# Nanobody variants against a Sinomicrobium response regulator receiver domain-containing protein

Target: MSLKVLVIEDDVVFCRLLTKYLNNNQILTKDAQSAAQAREILAAEQFDFIITDYKLPDQDGLSVLEGIKDGPNKNAKTLLMSRFKEDDMVSRARELGVLDFVQKPIKPNELLVLLEKLK

Starting nanobody, numbered sequentially: DVQLVESGGGSVQAGGSLRLSCAASGRNASVYVAAWFRQAPGKEREFVVAILVSEGPTSYADSVKGRFTISVDNAKDTVYLQMNSLKPEDTAVYYCAAYVPNDDGQYYEVYWGLGTQVTVSS

The two are predicted to dock like this:
């Protein structure tokens, strides 16, 4: 079975390239470039993984993950992308059940390996 | 620092073709991602295409897919944008961008060119 993944990243270049890479490797991947866009997608579709940047233009990525518990994505595996680990971020991520942290800059081949391991 | 110089812009009739070049110069830096953006008068700068230089996946904006092709000549540190079947709505200043990792690889610096004008007449 192929994985279905949502990537939440505000930099359009990285977001589109990462999404294209994963789709080319038979991981069905959709993208969102803001928390608002992500919430619309997550209300309508179910994903195996949600991979979000911590910093988004409208809200942080953990706020998106707070909102999934009452919807079709309550059991999705979640990953947080960040340049730095800060105590507050780590604490919130643990409370929300974030499975792993992905340090930016993301290498798409390394993300692919991680997804295969965690599936 | 990396400097980016676009060239190849000009005026063309609708249906015509142009090839833009973006030459990188400066310090020996490995470009990770190259991209083209464009900005029409009175509009925000918009994404056109990006390429992951070493691994090759490309992503195109829907409005240019099938008409534009990005390519890379690593020997010349140059990125090209072949633009075919041009439309008046493609009229814009085209900017190249390069994402270059910093010394320890923890983030990318983004460098922009000064832009090259493309004008498509109906």
């Amino acid at each position: 079975m192929s994985l279905k993944v949502l990537v939440i990243e505000d930099d359009v270049v990285f977001c589109r390239l990462l999404t294209k890479y994963l789709n080319n490797n038979q991981i069905l991947t959709k993208d969102a470039q803001s928390a608002a866009q992500a919430r619309e997608i997550l209300a309508a579709e179910q994903f195996d993984f949600i991979i979000t940047d911590y910093k988004l233009p409208d809200q942080d990525g953990l706020s998106v993950l707070e909102g999934i518990k009452d919807g079709p994505n309550k059991n999705a595996k979640t990953l947080l992308m960040s340049r730095f680990k800060e105590d507050d971020m780590v604490s919130r991520a643990r409370e929300l059940g974030v499975l792993d942290f992905v340090q930016k800059p993301i290498k798409p081949n390394e993300l692919l390996v991680l997804l295969e391991k965690l599936k | 620092d990396v400097q980016l110089v676009e060239s190849g812009g000009g005026s063309v009739q609708a249906g015509g073709s142009l090839r833009l070049s973006c030459a990188a110069s400066g310090r020996n830096a490995s470009v990770y991602v190259a991209a083209w953006f464009r900005q029409a008068p009175g509009k925000e700068r918009e994404f056109v295409v990006a390429i992951l230089v070493s691994e090759g996946p490309t992503s195109y904006a829907d409005s240019v897919k099938g008409r534009f092709t990005i390519s890379v000549d690593n020997a010349k540190d140059t990125v090209y944008l072949q633009m075919n079947s041009l439309k008046p709505e493609d009229t814009a200043v085209y900017y190249c961008a390069a994402y270059v990792p910093n010394d320890d690889g923890q983030y990318y610096e983004v460098y922009w060119g000064l832009g090259t004008q493309v004008t498509v007449s109906s």

All structures and binding outcomes here were computed, and none was measured.

## CDR1 and CDR3 around target F14

The first variant was Y32H+Y99E+Q106L. Binder Y32 lay against target F14 and hydrogen-bonded to the target I106 backbone. Binder Y99 hydrogen-bonded to target D11 and covered V13 and F14, while binder Q106 hydrogen-bonded to target Q103. Predicted binding was far weaker, and the starting design remained the parent. The variant could not be placed reliably, but a glutamate beside the target's acidic D11 was a plausible liability.

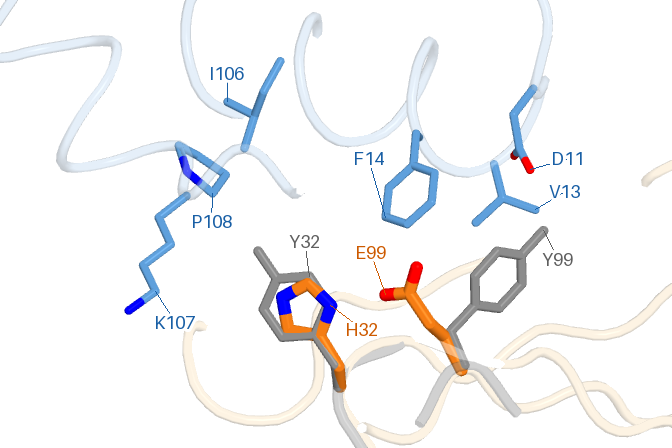
Y99E and Y32H overlaid on the parent's pose near target D11, F14 and I106, with old side chains gray, new ones orange and target residues blue. Each close-up shows one of several predicted models, with close polar atoms joined by dashes; a bond that most other predictions lack is treated as absent in the text.

In T58S+Y107R+Y108G, binder T58 had grazed target L17 and K20, Y107 had rested on target R83, and Y108 on target F14 and P105. The variant ranked worse and was dropped. Its pose was uncertain, though an arginine next to target R83 may have been repelled.

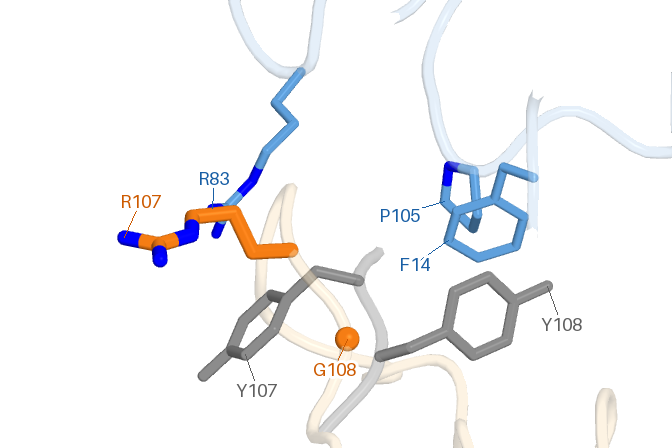
Y107R and Y108G overlaid on the parent's pose by target F14, R83 and P105.

Y32K+E55D replaced the binder tyrosine beside target F14 and I106 and shortened a glutamate that brushed target Y21 and N109. It scored far below the parent. No dependable pose emerged; lysine's charge may have suited the nonpolar patch poorly.

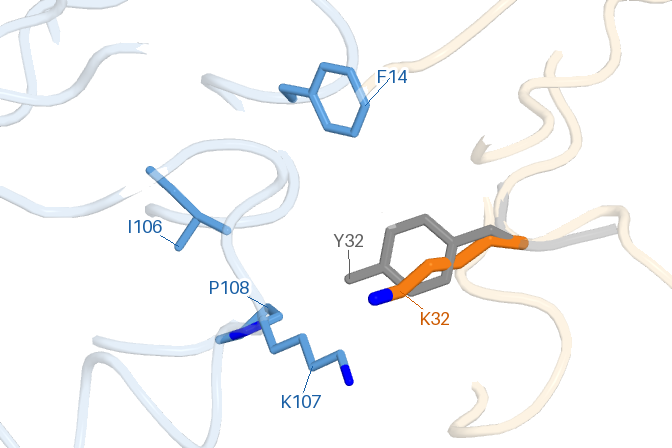
Y32K overlaid on the parent's pose near target F14 and I106.

Next, Q106K+Y108S changed the binder's hydrogen-bond partner for target Q103 and its ring against target F14 and P105. This pair ranked far worse. With the binding mode unresolved, neither mutation could be singled out.

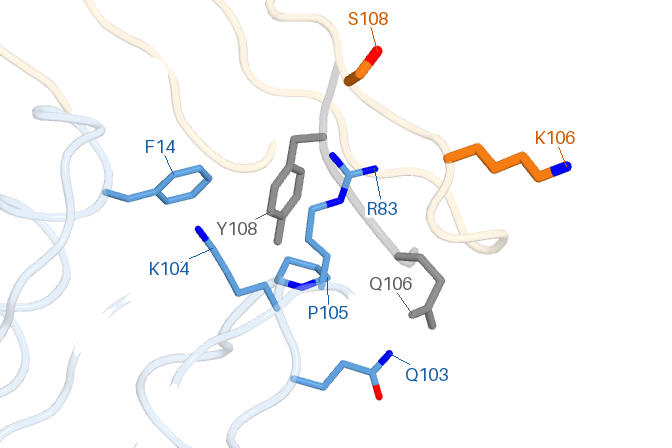
Y108S and Q106K overlaid on the parent's pose near target F14, Q103 and P105.

A50G+Y99R removed the binder methyl group touching target L17 and the tyrosine spanning target D11, V13 and F14. Predicted binding fell far below the parent's, and the placement was unreliable. Arginine could in principle pair with target D11, but perhaps fitted its nonpolar neighbors badly.

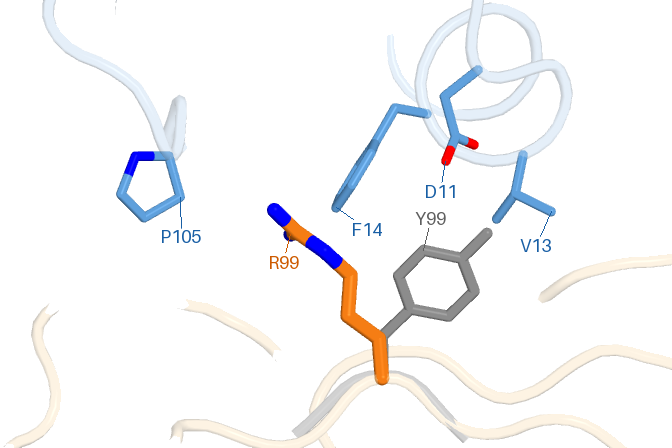
Y99R overlaid on the parent's pose by target D11, V13 and F14.

A35M+P57T+Y99E altered the same tyrosine, along with binder A35, just within reach of target V13, and P57, which skimmed target L17, K20, Y21 and N24. It ranked far worse, again without a trustworthy pose. Every variant with a charge at binder 99 had fared badly, suggesting that the site preferred a neutral residue, although other mutations were always present.

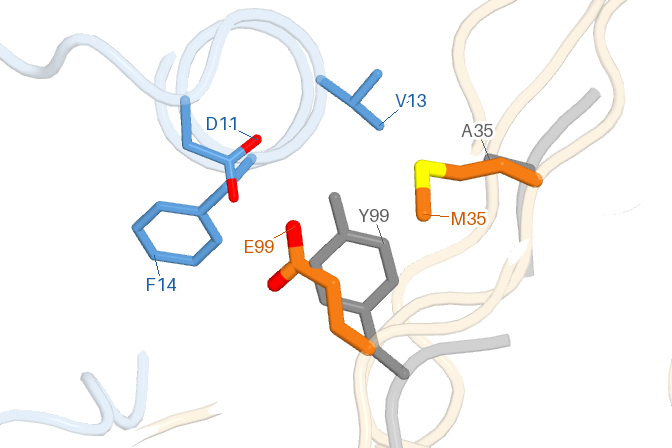
Y99E and A35M with target D11, V13 and F14.

## CDR2 along the target helix, and the CDR3 loop

P57V+Q106R exchanged the binder proline lying loosely by target K20 and Y21 and the glutamine bonded to target Q103. The variant scored above the starting design and became the parent. Binder V57 settled against target K20 and Y21, whereas R106 only grazed target Q103, K104 and P105. Binder E55 now met target Y21 and S59 hydrogen-bonded to target R16, while V33 lost target V13. Closer seating of CDR2 on the helix probably outweighed the losses, though neither mutation was tested alone.

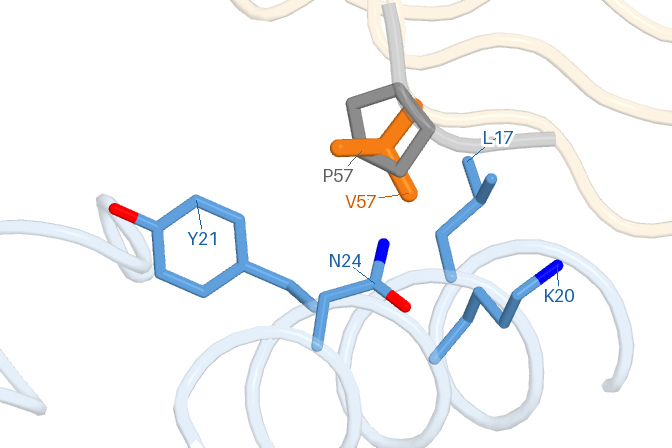
P57V beside target L17, K20, Y21 and N24.

R106T+Y107E+Y108D changed that lightly engaged binder arginine and the tyrosines against target R83 and P105. Predicted binding was weaker, so the parent stayed. Binder T106 had no persistent partner, and E107 just reached target K55. Binder D108 formed a salt bridge with target K104 but also approached target D11, where repulsion may have cancelled the benefit.

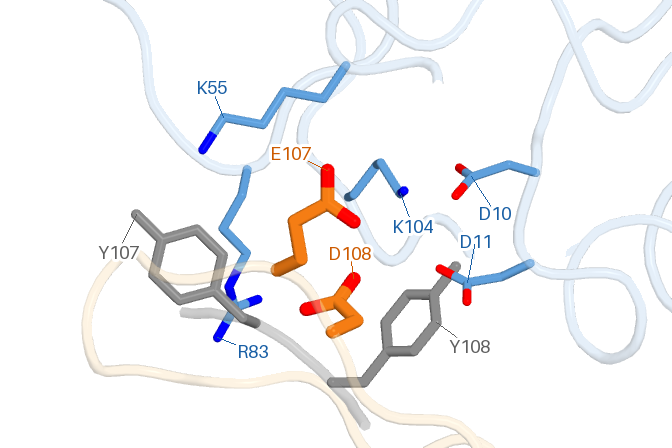
Y108D and Y107E near target D11, K55, R83 and K104, with the parent overlaid on the new pose.

Three conservative mutations made up I51V+L52V+Y107F. Binder I51 had brushed target L17, L52 had bridged target L17 and P108, and Y107 had leaned on target R83. The result ranked far worse. Binder V51 and F107 kept their predecessors' contacts and R106 moved against target Q103, but V52 no longer reached target P108. Binder E55 also lost target Y21, and V57 lost target K20. The shorter side chains may have loosened CDR2.

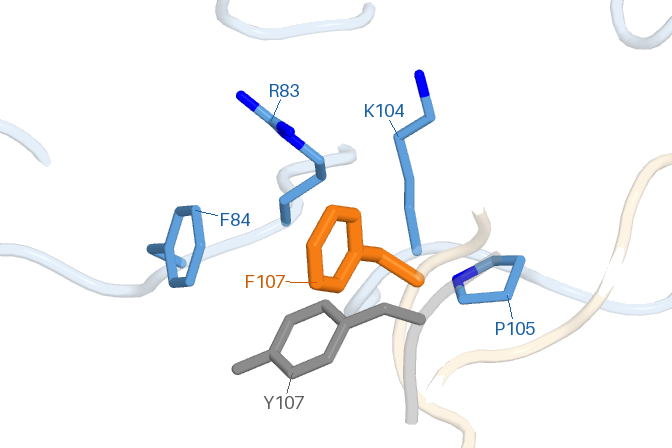
Y107F among target R83, F84, K104 and P105.

L52M+Y99V+G105V involved the same bridging leucine, the tyrosine bonded to target D11, and a glycine at the edge of target P105. It scored below the parent and was discarded. Binder M52 kept both contacts, V99 touched target D11 and V13 without the hydrogen bond, and V105 grazed target K55. The pose shifted, adding contacts at target V13, P105 and K107 but parting binder F47 from target V12 and V13, and binder E55 from target Y21. Losing the hydroxyl anchor and framework contacts probably contributed.

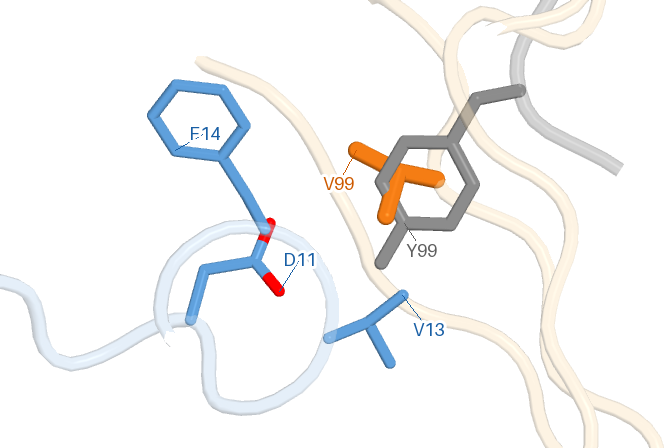
Y99V next to target D11, V13 and F14.

## Around target P105 and Y21

Y32T+Y107W+Y108K replaced three binder tyrosines, which contacted target F14 and I106, R83, and P105, respectively. It ranked about level with the parent, which was retained. None of the new residues held a lasting target contact, so the contacts did not explain the outcome. These tyrosines were apparently not indispensable.

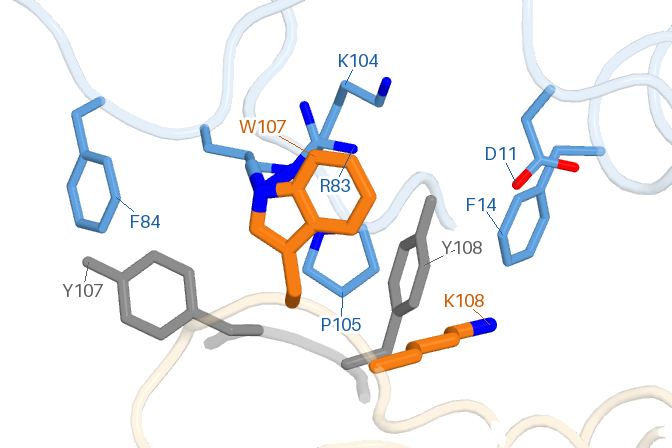
Y108K and Y107W near target F14, R83, K104 and P105.

In P101L+G105D+Y107A, binder P101 had lacked a regular partner, G105 had skimmed target P105, and Y107 had rested on target R83. Predicted binding was stronger, and all three mutations were carried forward. Binder L101 lay against target P105, A107 brushed it, and D105 sat loosely by target P105 and K107. Binder Y32 also gained target P105, while Y108 took over target R83. Covering the nonpolar proline ring likely helped, as may the acid near a lysine.

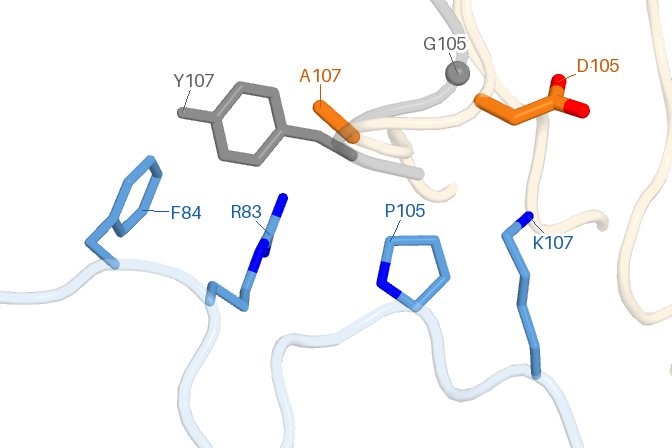
Y107A and G105D with target R83, P105 and K107.

Y32W+V33I+T58I enlarged three binder residues. Y32 had touched target F14 and P105 and bonded to the I106 backbone, V33 had met target L17, and the T58 backbone had bonded to target K20. This variant ranked better and became the parent. Binder W32 kept target F14 and P105 without the hydrogen bond, and I33 and I58 preserved the earlier interactions. Binder D105 closed on target K107, while Y99 and Y108 lost target F14. Larger hydrophobic side chains may have buried more surface, though their separate effects were unknown.

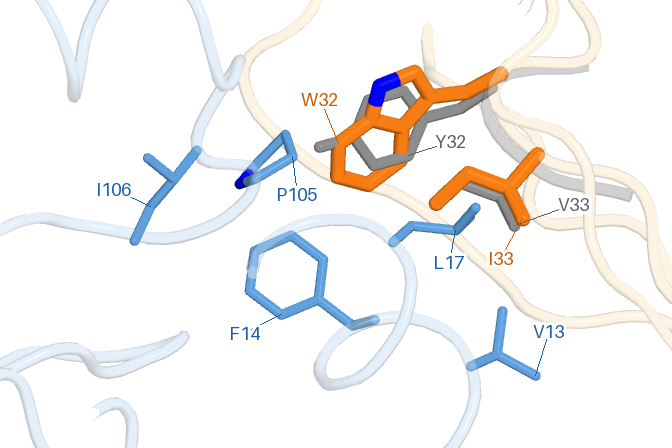
Y32W and V33I by target F14, L17, P105 and I106.

E55L+Y108A replaced the binder glutamate against target Y21 and a tyrosine that touched target R83 and P105 and bonded to R83 through its backbone. The pair scored above the parent and was adopted. Binder L55 reached target Y21, P108 and N109, A108 retained only target P105, and W32 gained target I106. Leucine probably suited the tyrosine and proline rings better than a carboxylate had.

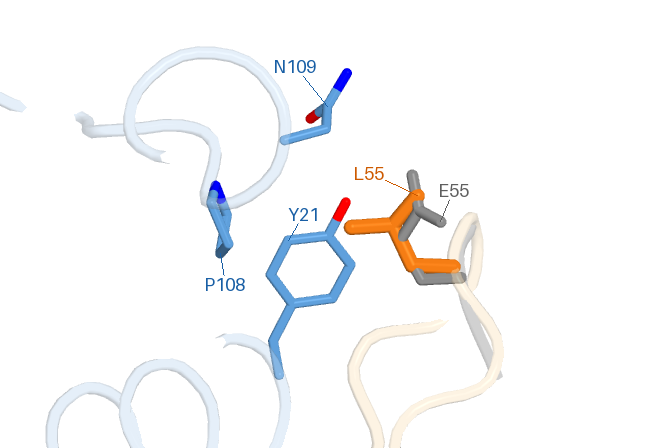
E55L among target Y21, P108 and N109.

I51L+R106K+A108M changed binder residues that grazed target L17, brushed target K104 and P105, and lay against P105, respectively. Predicted binding was essentially unchanged, and the parent stood. Each replacement kept the same partners, and binder W32 added target K107. These positions seemed fairly tolerant.

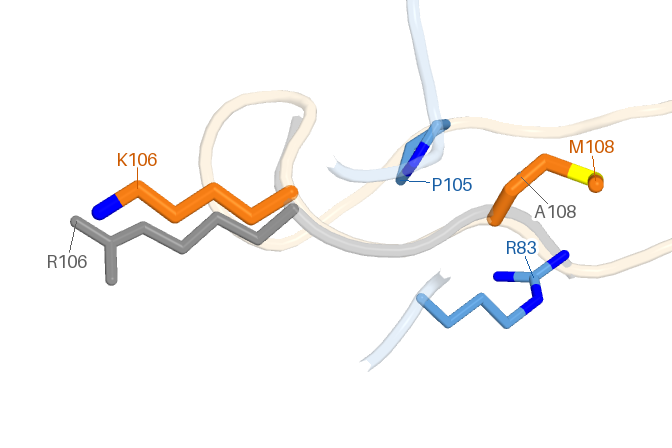
A108M and R106K near target R83 and P105.

## The interface as a whole

The best design carried P57V+Q106R, P101L+G105D+Y107A, Y32W+V33I+T58I and E55L+Y108A. It ranked far better than the start, with a confidently modelled interface.

Final sequence: DVQLVESGGGSVQAGGSLRLSCAASGRNASVWIAAWFRQAPGKEREFVVAILVSLGVISYADSVKGRFTISVDNAKDTVYLQMNSLKPEDTAVYYCAAYVLNDDDRAAEVYWGLGTQVTVSS

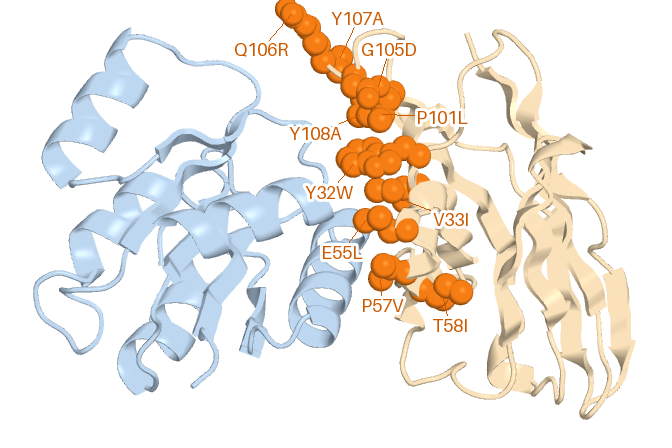
The final complex, with the target pale blue, the binder pale orange and side chains differing from the start as orange spheres.

The predictions favored broad hydrophobic coverage. Binder W32 covered target F14, P105 and I106, with L101 and A108 also on P105. Binder I33, A50 and L52 surrounded target L17, while L52, L55 and V57 together covered target K20, Y21 and P108. Framework F37 and F47, never varied, held target V12 and V13.

The favored polar contacts were binder Y99 to target D11, binder S59 and the Y60 backbone to target R16, and a salt bridge from binder D105 to target K107. Binder 107 and 108 did not need aromatic rings. Although mutations were only tested in combination, the predictions argued against replacing binder Y99, putting lysine or histidine at binder 32, shortening binder L52, or bringing an acid close to target D11.